Designing a minibinder against a LytTR family regulator

The target is a LytTR family transcriptional regulator from a Saprospiraceae bacterium, and the sequence used may be a single domain of it. The binding site is made mostly of strands and their adjoining loops.

Target sequence: MHKDRIALSNGNGFMFRPIQELMYCVADGSYTRLYFYPDFKYLVTKSLGQLEALLSDSGFLRIHKSHLINMVYVEEVKNQSVHLVIMKNGEELNYSRNKKYEILDYFNKPSDGQAEDRLWAK

Starting binder, a 90-residue minibinder: QSEENKELMQLLAEELANLFKADGKDTEDNKALVEQLKNASDDPAAQIKVIKKTREVLKKFEPKSEQGKEIKEQMTNALEALEAEIEAAQ

Here is the predicted structure of the unmutated complex.
Amino acid sequence: MHKDRIALSNGNGFMFRPIQELMYCVADGSYTRLYFYPDFKYLVTKSLGQLEALLSDSGFLRIHKSHLINMVYVEEVKNQSVHLVIMKNGEELNYSRNKKYEILDYFNKPSDGQAEDRLWAK
Amino acid sequence: QSEENKELMQLLAEELANLFKADGKDTEDNKALVEQLKNASDDPAAQIKVIKKTREVLKKFEPKSEQGKEIKEQMTNALEALEAEIEAAQ
Repeated sequence: MHKDRIALSNGNGFMFRPIQELMYCVADGSYTRLYFYPDFKYLVTKSLGQLEALLSDSGFLRIHKSHLINMVYVEEVKNQSVHLVIMKNGEELNYSRNKKYEILDYFNKPSDGQAEDRLWAK
Repeated sequence: QSEENKELMQLLAEELANLFKADGKDTEDNKALVEQLKNASDDPAAQIKVIKKTREVLKKFEPKSEQGKEIKEQMTNALEALEAEIEAAQ
């Protein structure tokens, strides 16, 4: 967790996993289930809100009361008759209606003029 | 290696405290155990002693929720792996 890594146990021991491999987090009671690319999941005692605060500068977006997702792992956004994000592992996660434009805006260039000027200056 | 072991012990201490608290088992003895795990010295023998004590207490602890049982299983595996790693390094 400190220095962009999370310590986890696996079936044979434990390892540190980079936050960059964390695809999404799902609330599970007062606990949270972490889903790492491609297919590793792990339960932690931190709440989804605690994780949201810890991951706020790491490209994660709270899209639902129960879902915190890493935006780099979004494969597709369905926004017509259903409100779903499709993750790179094929999982479909509902997003709250009031998050629609925040999600879509992520895939359109950032609206921050300072960052936009620096990145696009030629 | 020694820094990673301490970091893991600190993370496990936080998880253990939360596990006890969820079931109303944050007794003075259990709080003391959490502090021993959190503040374990750099001495491998002292680390192993605290880990063994933690594993014994955890073995007797029966979480009420399915999530708590899953956390207990994960912590048990992590403590066993950490103990083995410290022993192998000696």

Helix 1 of the binder lies against target F14, F16, T45 and K46, while helix 4 meets target S9, D28, Y31, R33 and the stretch from Y42 to T45. All structures and binding outcomes here are computed predictions, not measurements. Substitutions are always in the binder, and each variant is compared with the parent sequence, the best design up to that point.

1. Would one anticipate the L8M+I71T variant to bind less well than the parent sequence? Prediction: yes, weaker binding is anticipated. In helix 1, methionine keeps the leucine's packing on target F14 and F16 and adds A7. In helix 4, threonine stays against target Y31, L43 and T45 but loses V44. A hydroxyl may suit this largely nonpolar patch poorly, though either substitution could be responsible.

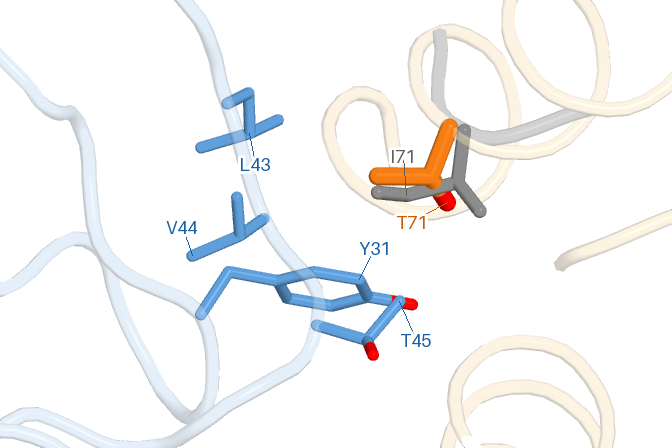
I71T beside target Y31, L43, V44 and T45, with the old side chain in gray, the new one in orange and target residues in blue. The close-ups each come from a single predicted structure, whose polar contacts are dashed; the description keeps to bonds found in a majority of the models.

2. Does I71V leave binding intact? Prediction: yes, essentially untouched. Valine, like threonine, gives up target V44 and retains Y31, L43 and T45, but it is wholly nonpolar. The V44 contact therefore seems dispensable, and its loss is an unlikely explanation for the previous result. With no predicted gain, the starting design remains the parent sequence.

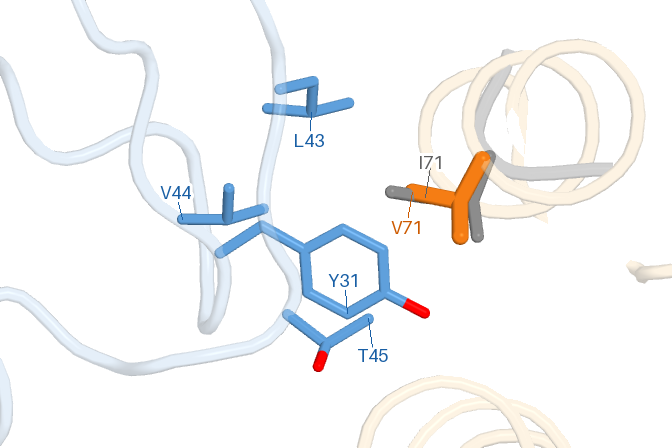
I71V with target Y31, L43, V44 and T45.

3. Which better describes the L11Q variant, a stronger binder than the parent sequence or a weaker one? Prediction: a stronger binder. The leucine in helix 1 only grazes target A7, whereas glutamine packs against it and hydrogen bonds to its backbone. An amide can satisfy exposed backbone groups on a strand as leucine cannot, which probably accounts for the gain. L11Q is carried forward.

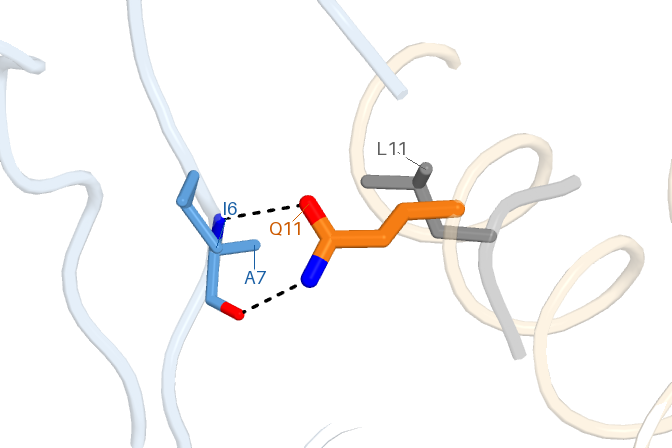
L11Q with target I6 and A7.

4. Judge the E7P variant: does binding to the target drop? Prediction: yes, it drops. The glutamate in helix 1 forms a salt bridge with target R5 and rests on H2 and F16; proline makes no lasting contact. Binder Q11 also stops packing on target A7, although helix 4 gains contacts with target S9 and F14. The lost charge pair is a likely cause, and proline may distort the helix too.

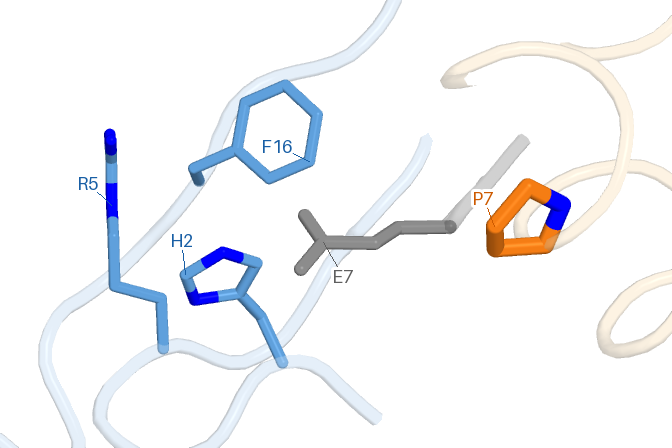
E7P with target H2, R5 and F16.

5. Relative to the parent sequence, would Q67M+A78V be expected to raise or lower binding? Prediction: lower it, most likely. Both positions are in helix 4. Methionine preserves the glutamine's packing on target D28, Y31 and L43 but cannot keep its hydrogen bond to D28. Valine presses on target S9, where alanine only brushes S9 and F14. The missing bond or the added bulk could be at fault.

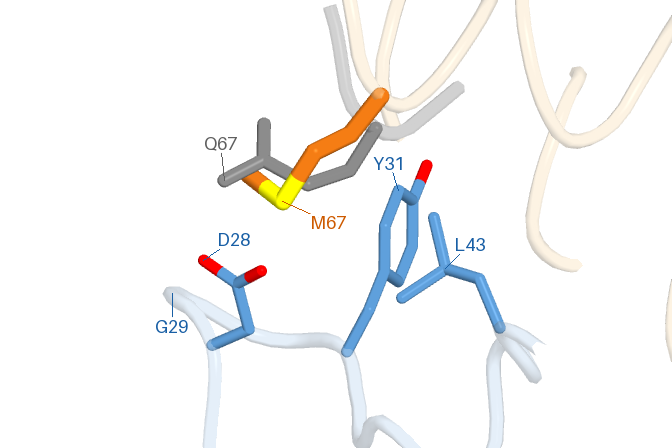
Q67M with target D28, G29, Y31 and L43.

6. Evaluate L8I: better binder, worse binder, or equivalent? Prediction: equivalent. In the current parent sequence the leucine lies against target F14 alone. Isoleucine reaches both F14 and F16, and binder A78 also settles onto target F14. Either aliphatic side chain seems to suit this aromatic surface, and the extra contacts bring no predicted benefit. Leucine is retained.

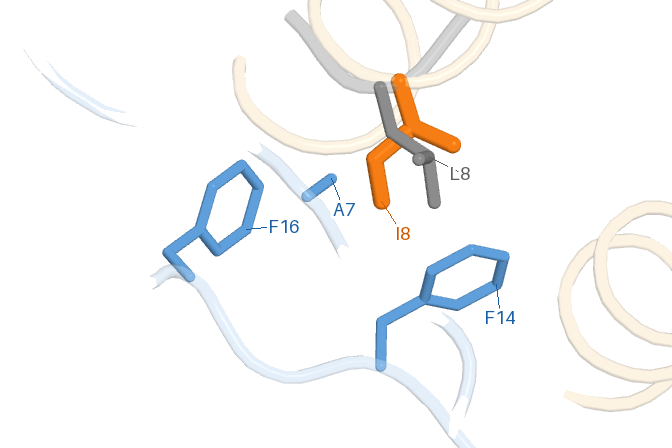
L8I with target A7, F14 and F16.

7. Would one anticipate A40V+A78G to bind less well than the parent sequence? Prediction: no, one would anticipate better binding. Position 40 sits in a binder loop, with no stable target contact before or after. Glycine 78, like alanine, only skims target S9 and F14, and now G13 too. Elsewhere, binder E4 gains a salt bridge with target R5, binder L12 meets target F14 and binder A81 meets target N12, while binder I71 leaves target V44. Removing the methyl group at 78 may let the helices settle differently, but neither substitution can be credited alone. Both are carried forward.

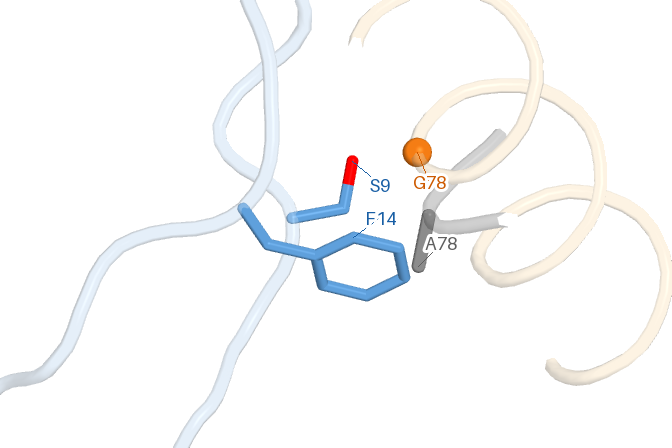
A78G with target S9 and F14.

8. Does I71M+G78I leave binding intact? Prediction: no, it impairs binding. Methionine adds target V44 to the existing packing at 71, and isoleucine, replacing the lightly touching glycine, packs on target L8 and S9. The recently gained contacts of binder L12 and A81 disappear, while binder A81 and E85 meet target G13 and F14, respectively. Extra bulk may shift helix 4, though its source could be either position.

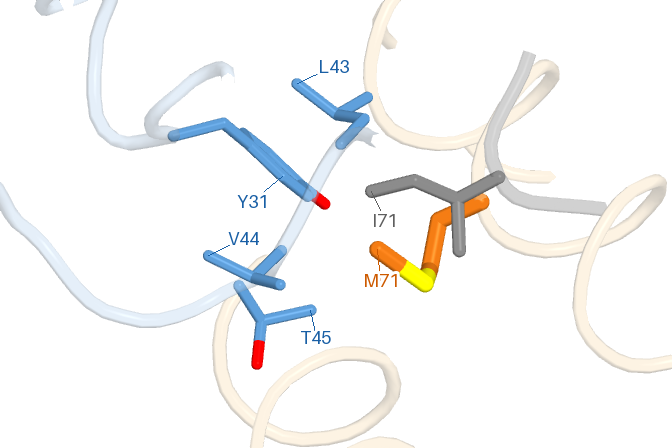
I71M with target Y31, L43, V44 and T45.

9. Is the E15T variant a stronger binder than the parent sequence, or a weaker one? Prediction: a weaker one. The glutamate in helix 1 packs on target V44 and T45 and hydrogen bonds to both the side chain and backbone of T45. Threonine hardly reaches T45 and is probably too short to make those bonds. Binder I71 regains target V44, apparently without compensating.

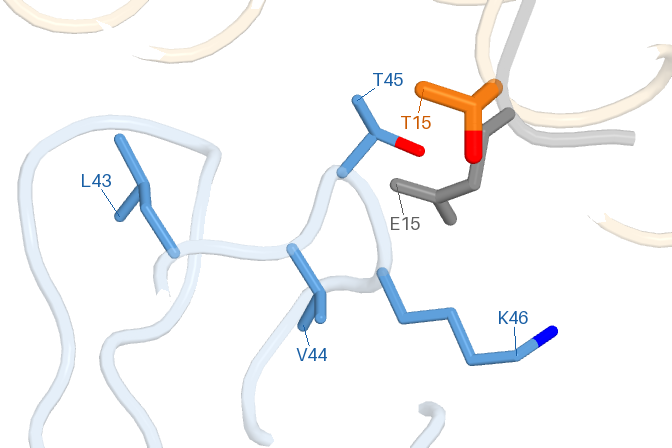
E15T with target L43, V44, T45 and K46.

10. Judge the E7K variant: does binding drop? Prediction: yes, it drops. Lysine loses the salt bridge with target R5 and the packing on H2 and F16, with only a contact between binder A81 and target G13 gained elsewhere. Lysine suits helices but also fares worse than glutamate, so the missing acid offers a common explanation for this result and the proline one.

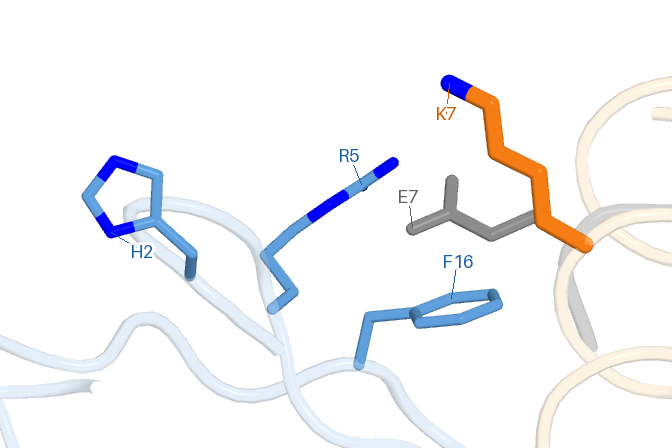
E7K with target H2, R5 and F16.

11. Would L12F be expected to raise or lower binding? Prediction: lower it, most likely. Leucine and phenylalanine both pack on target F14 from helix 1, so the local contact explains little. Elsewhere, binder E4 loses its salt bridge with target R5 and binder A81 leaves target N12, while binder I71 regains target V44. The larger ring may nudge the binder out of position.

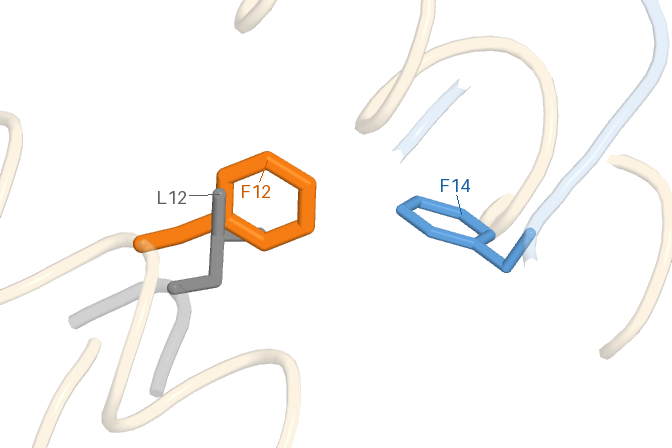
L12F with target F14.

12. Evaluate G78Q: better binder, worse binder, or equivalent? Prediction: worse binder. Where glycine makes only glancing contact, glutamine packs on target S9 and hydrogen bonds to Y42. Yet binder L12 leaves target F14, and binder A81 moves from target N12 to G13, as in the variant with isoleucine here. This single substitution suggests that bulk at 78 costs more than a new hydrogen bond returns.

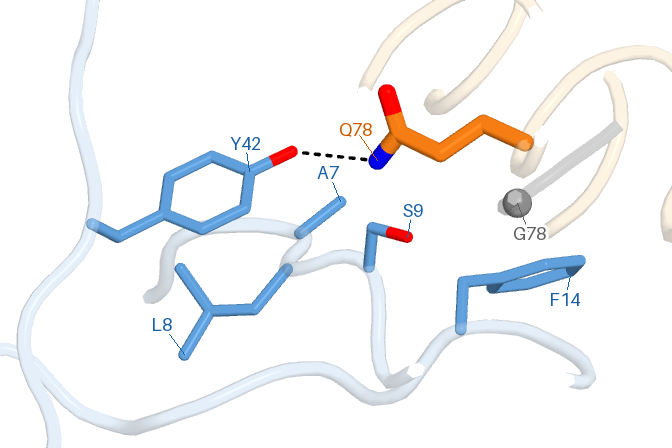
G78Q with target A7, L8, S9, F14 and Y42.

13. Would one anticipate E15Q to bind less well than the parent sequence? Prediction: yes, weaker binding is anticipated. Glutamine only brushes target Y42 through T45, losing the glutamate's hydrogen bonds to T45, and binder E4 loses its salt bridge with target R5. Since glutamine matches glutamate in length, reach is probably not enough. The site seems to favor a carboxylate, a strong hydrogen bond acceptor, perhaps helped by nearby target K46.

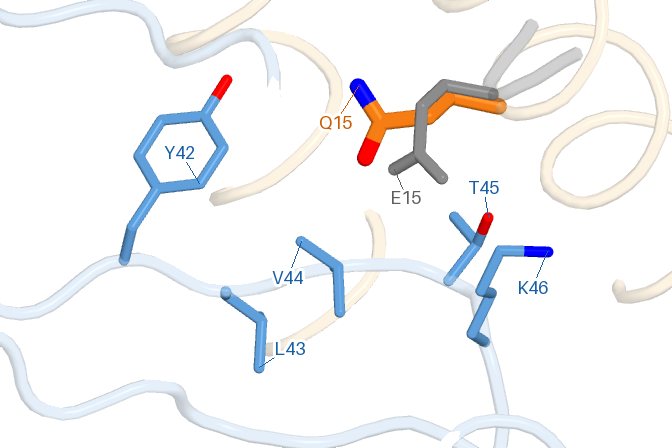
E15Q with target Y42, L43, V44, T45 and K46.

14. Does I71V, now made alongside L11Q+A40V+A78G, leave binding intact? Prediction: yes, and it improves it. Both side chains pack on target Y31, L43 and T45, so the local contacts do not explain the gain. In helix 1, however, binder E7 now packs on target R5 and binder Q11 on target I6. A substitution that was neutral earlier may allow a closer fit in this background. I71V is carried forward.

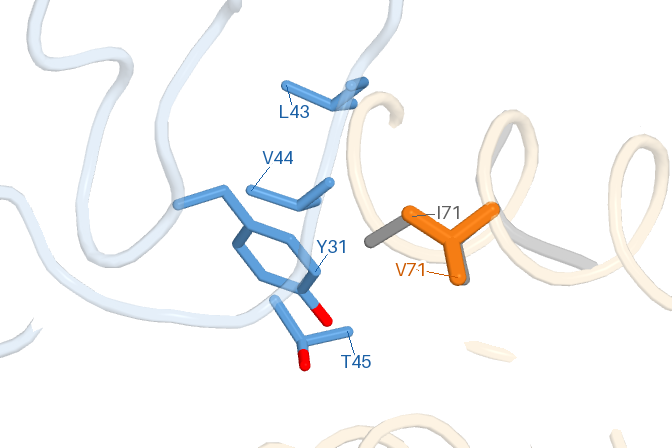
I71V with target Y31, L43, V44 and T45.

15. Which better describes Q67Y, a stronger binder than the parent sequence or a weaker one? Prediction: a much weaker one. Tyrosine still lies against target D28, Y31 and L43, but the hydrogen bond to D28 is gone, as it is with methionine. The packing just gained by binder E7 and Q11 also vanishes. The rigid ring probably both misses the bond and disturbs the wider fit.

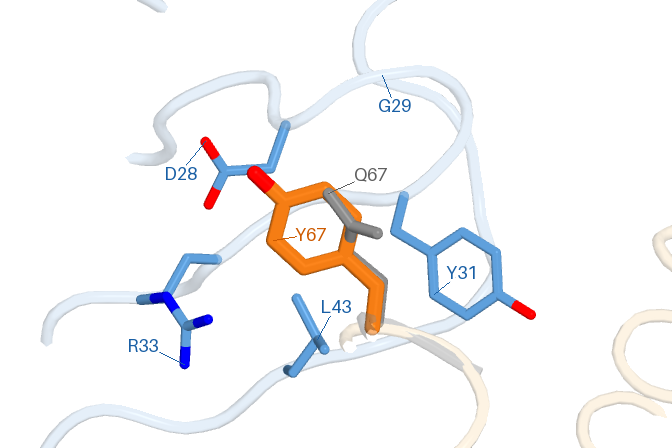
Q67Y with target D28, G29, Y31, R33 and L43.

16. Judge E7Q+E14W: does binding drop? Prediction: yes, it drops sharply. Both glutamates in helix 1 lose their salt bridges, position 7 with target R5 and position 14 with target K46. Glutamine only grazes target H2 and F16, while tryptophan rests against K46. Binder Q11 also loses a hydrogen bond to the target R5 backbone, and binder E15 leaves target V44. Lost charge pairing is the likely cause, though each substitution's share is unknown.

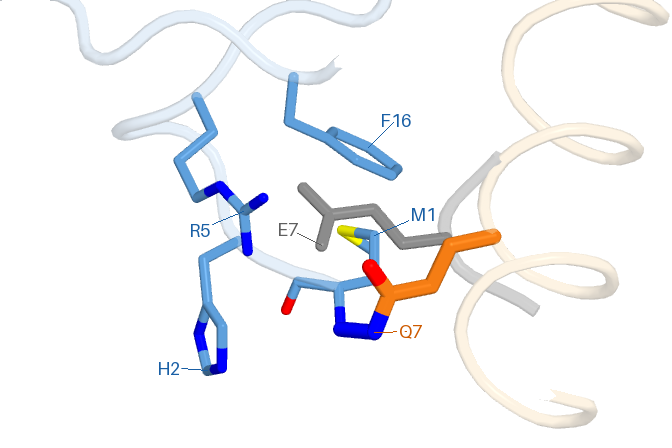
E7Q with target M1, H2, R5 and F16.

17. Would Q67E+Q74E be expected to raise or lower binding? Prediction: lower it, most likely. At 67, packing persists, but the hydrogen bond to target D28 gives way to neighboring negative charges. At 74, also in helix 4, the binder's backbone bond to target S9 survives and another bond to S9 forms, but packing on target Y42 and the bond to the L43 backbone are lost. Binder E15 gains a salt bridge with target K46. Either position may need the hydrogen bond donor that an amide provides and a carboxylate lacks.

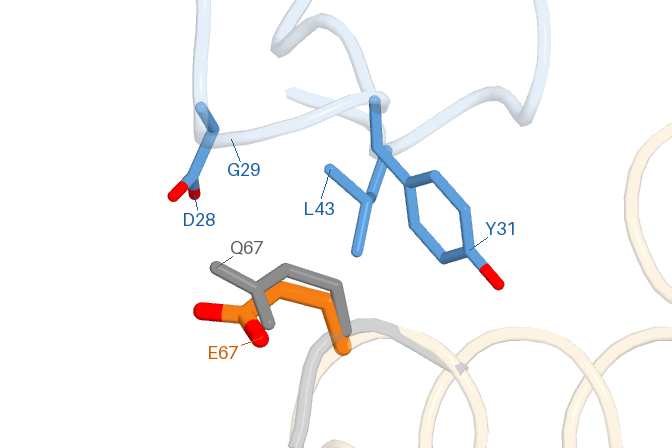
Q67E with target D28, G29, Y31 and L43.

18. Evaluate E7R+E14Q: better binder, worse binder, or equivalent? Prediction: a far worse binder. Arginine packs on target H2 but puts a positive charge beside R5 in place of the salt bridge, and glutamine 14 loses hold of target K46. Binder Q11 loses target I6 and its bond to the R5 backbone, and binder E15 leaves target V44; a new backbone bond joins binder G78 to target S9. Removing both acids again seems costly, although position 14 is never changed alone.

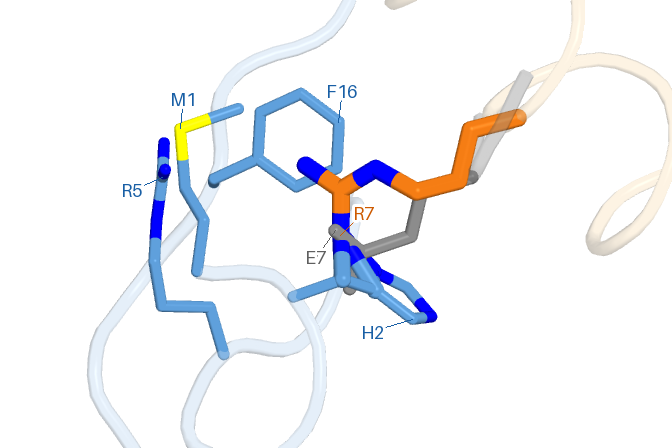
E7R with target M1, H2, R5 and F16.

The best design overall is variant 14, carrying L11Q+A40V+I71V+A78G. It is predicted to bind far better than the starting design, and its interface is modelled with confidence.

Final sequence: QSEENKELMQQLAEELANLFKADGKDTEDNKALVEQLKNVSDDPAAQIKVIKKTREVLKKFEPKSEQGKEVKEQMTNGLEALEAEIEAAQ

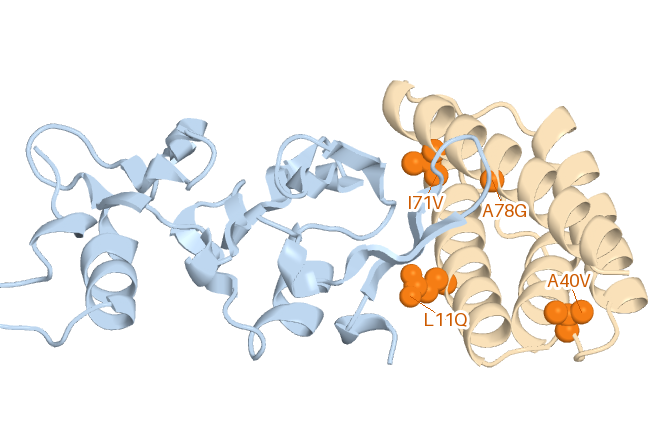
The final complex, with the target in pale blue, the binder in pale orange and side chains that differ from the start as orange spheres.

What does this target want from a binder? Along helix 1, the predictions favor glutamate at 7 to pair with target R5, glutamine at 11 to bond with the target backbone at R5 and A7, and glutamate at 15 to bond with target T45. Glutamate at 14, paired with target K46, also appears worth keeping, though the evidence comes from double substitutions. Target F14 is best served by aliphatic side chains: leucine or isoleucine at 8, and leucine at 12.

Along helix 4, the predictions favor glutamine at 67 to bond with target D28, a compact nonpolar valine at 71 against target Y31, L43 and T45, and very little bulk at 78, where glycine is adopted together with A40V. Glutamine at 74 bonds to the target L43 backbone, but is never varied alone. Binder E4, N18, E70, A81 and L82 complete the modelled interface and are untested.

The predictions disfavor removing the acids at 7 and 15, placing like charges beside target R5 or D28, putting aromatic rings at 12 or 67, and filling the space at 78. An added local contact is often a poor trade when it unsettles contacts elsewhere.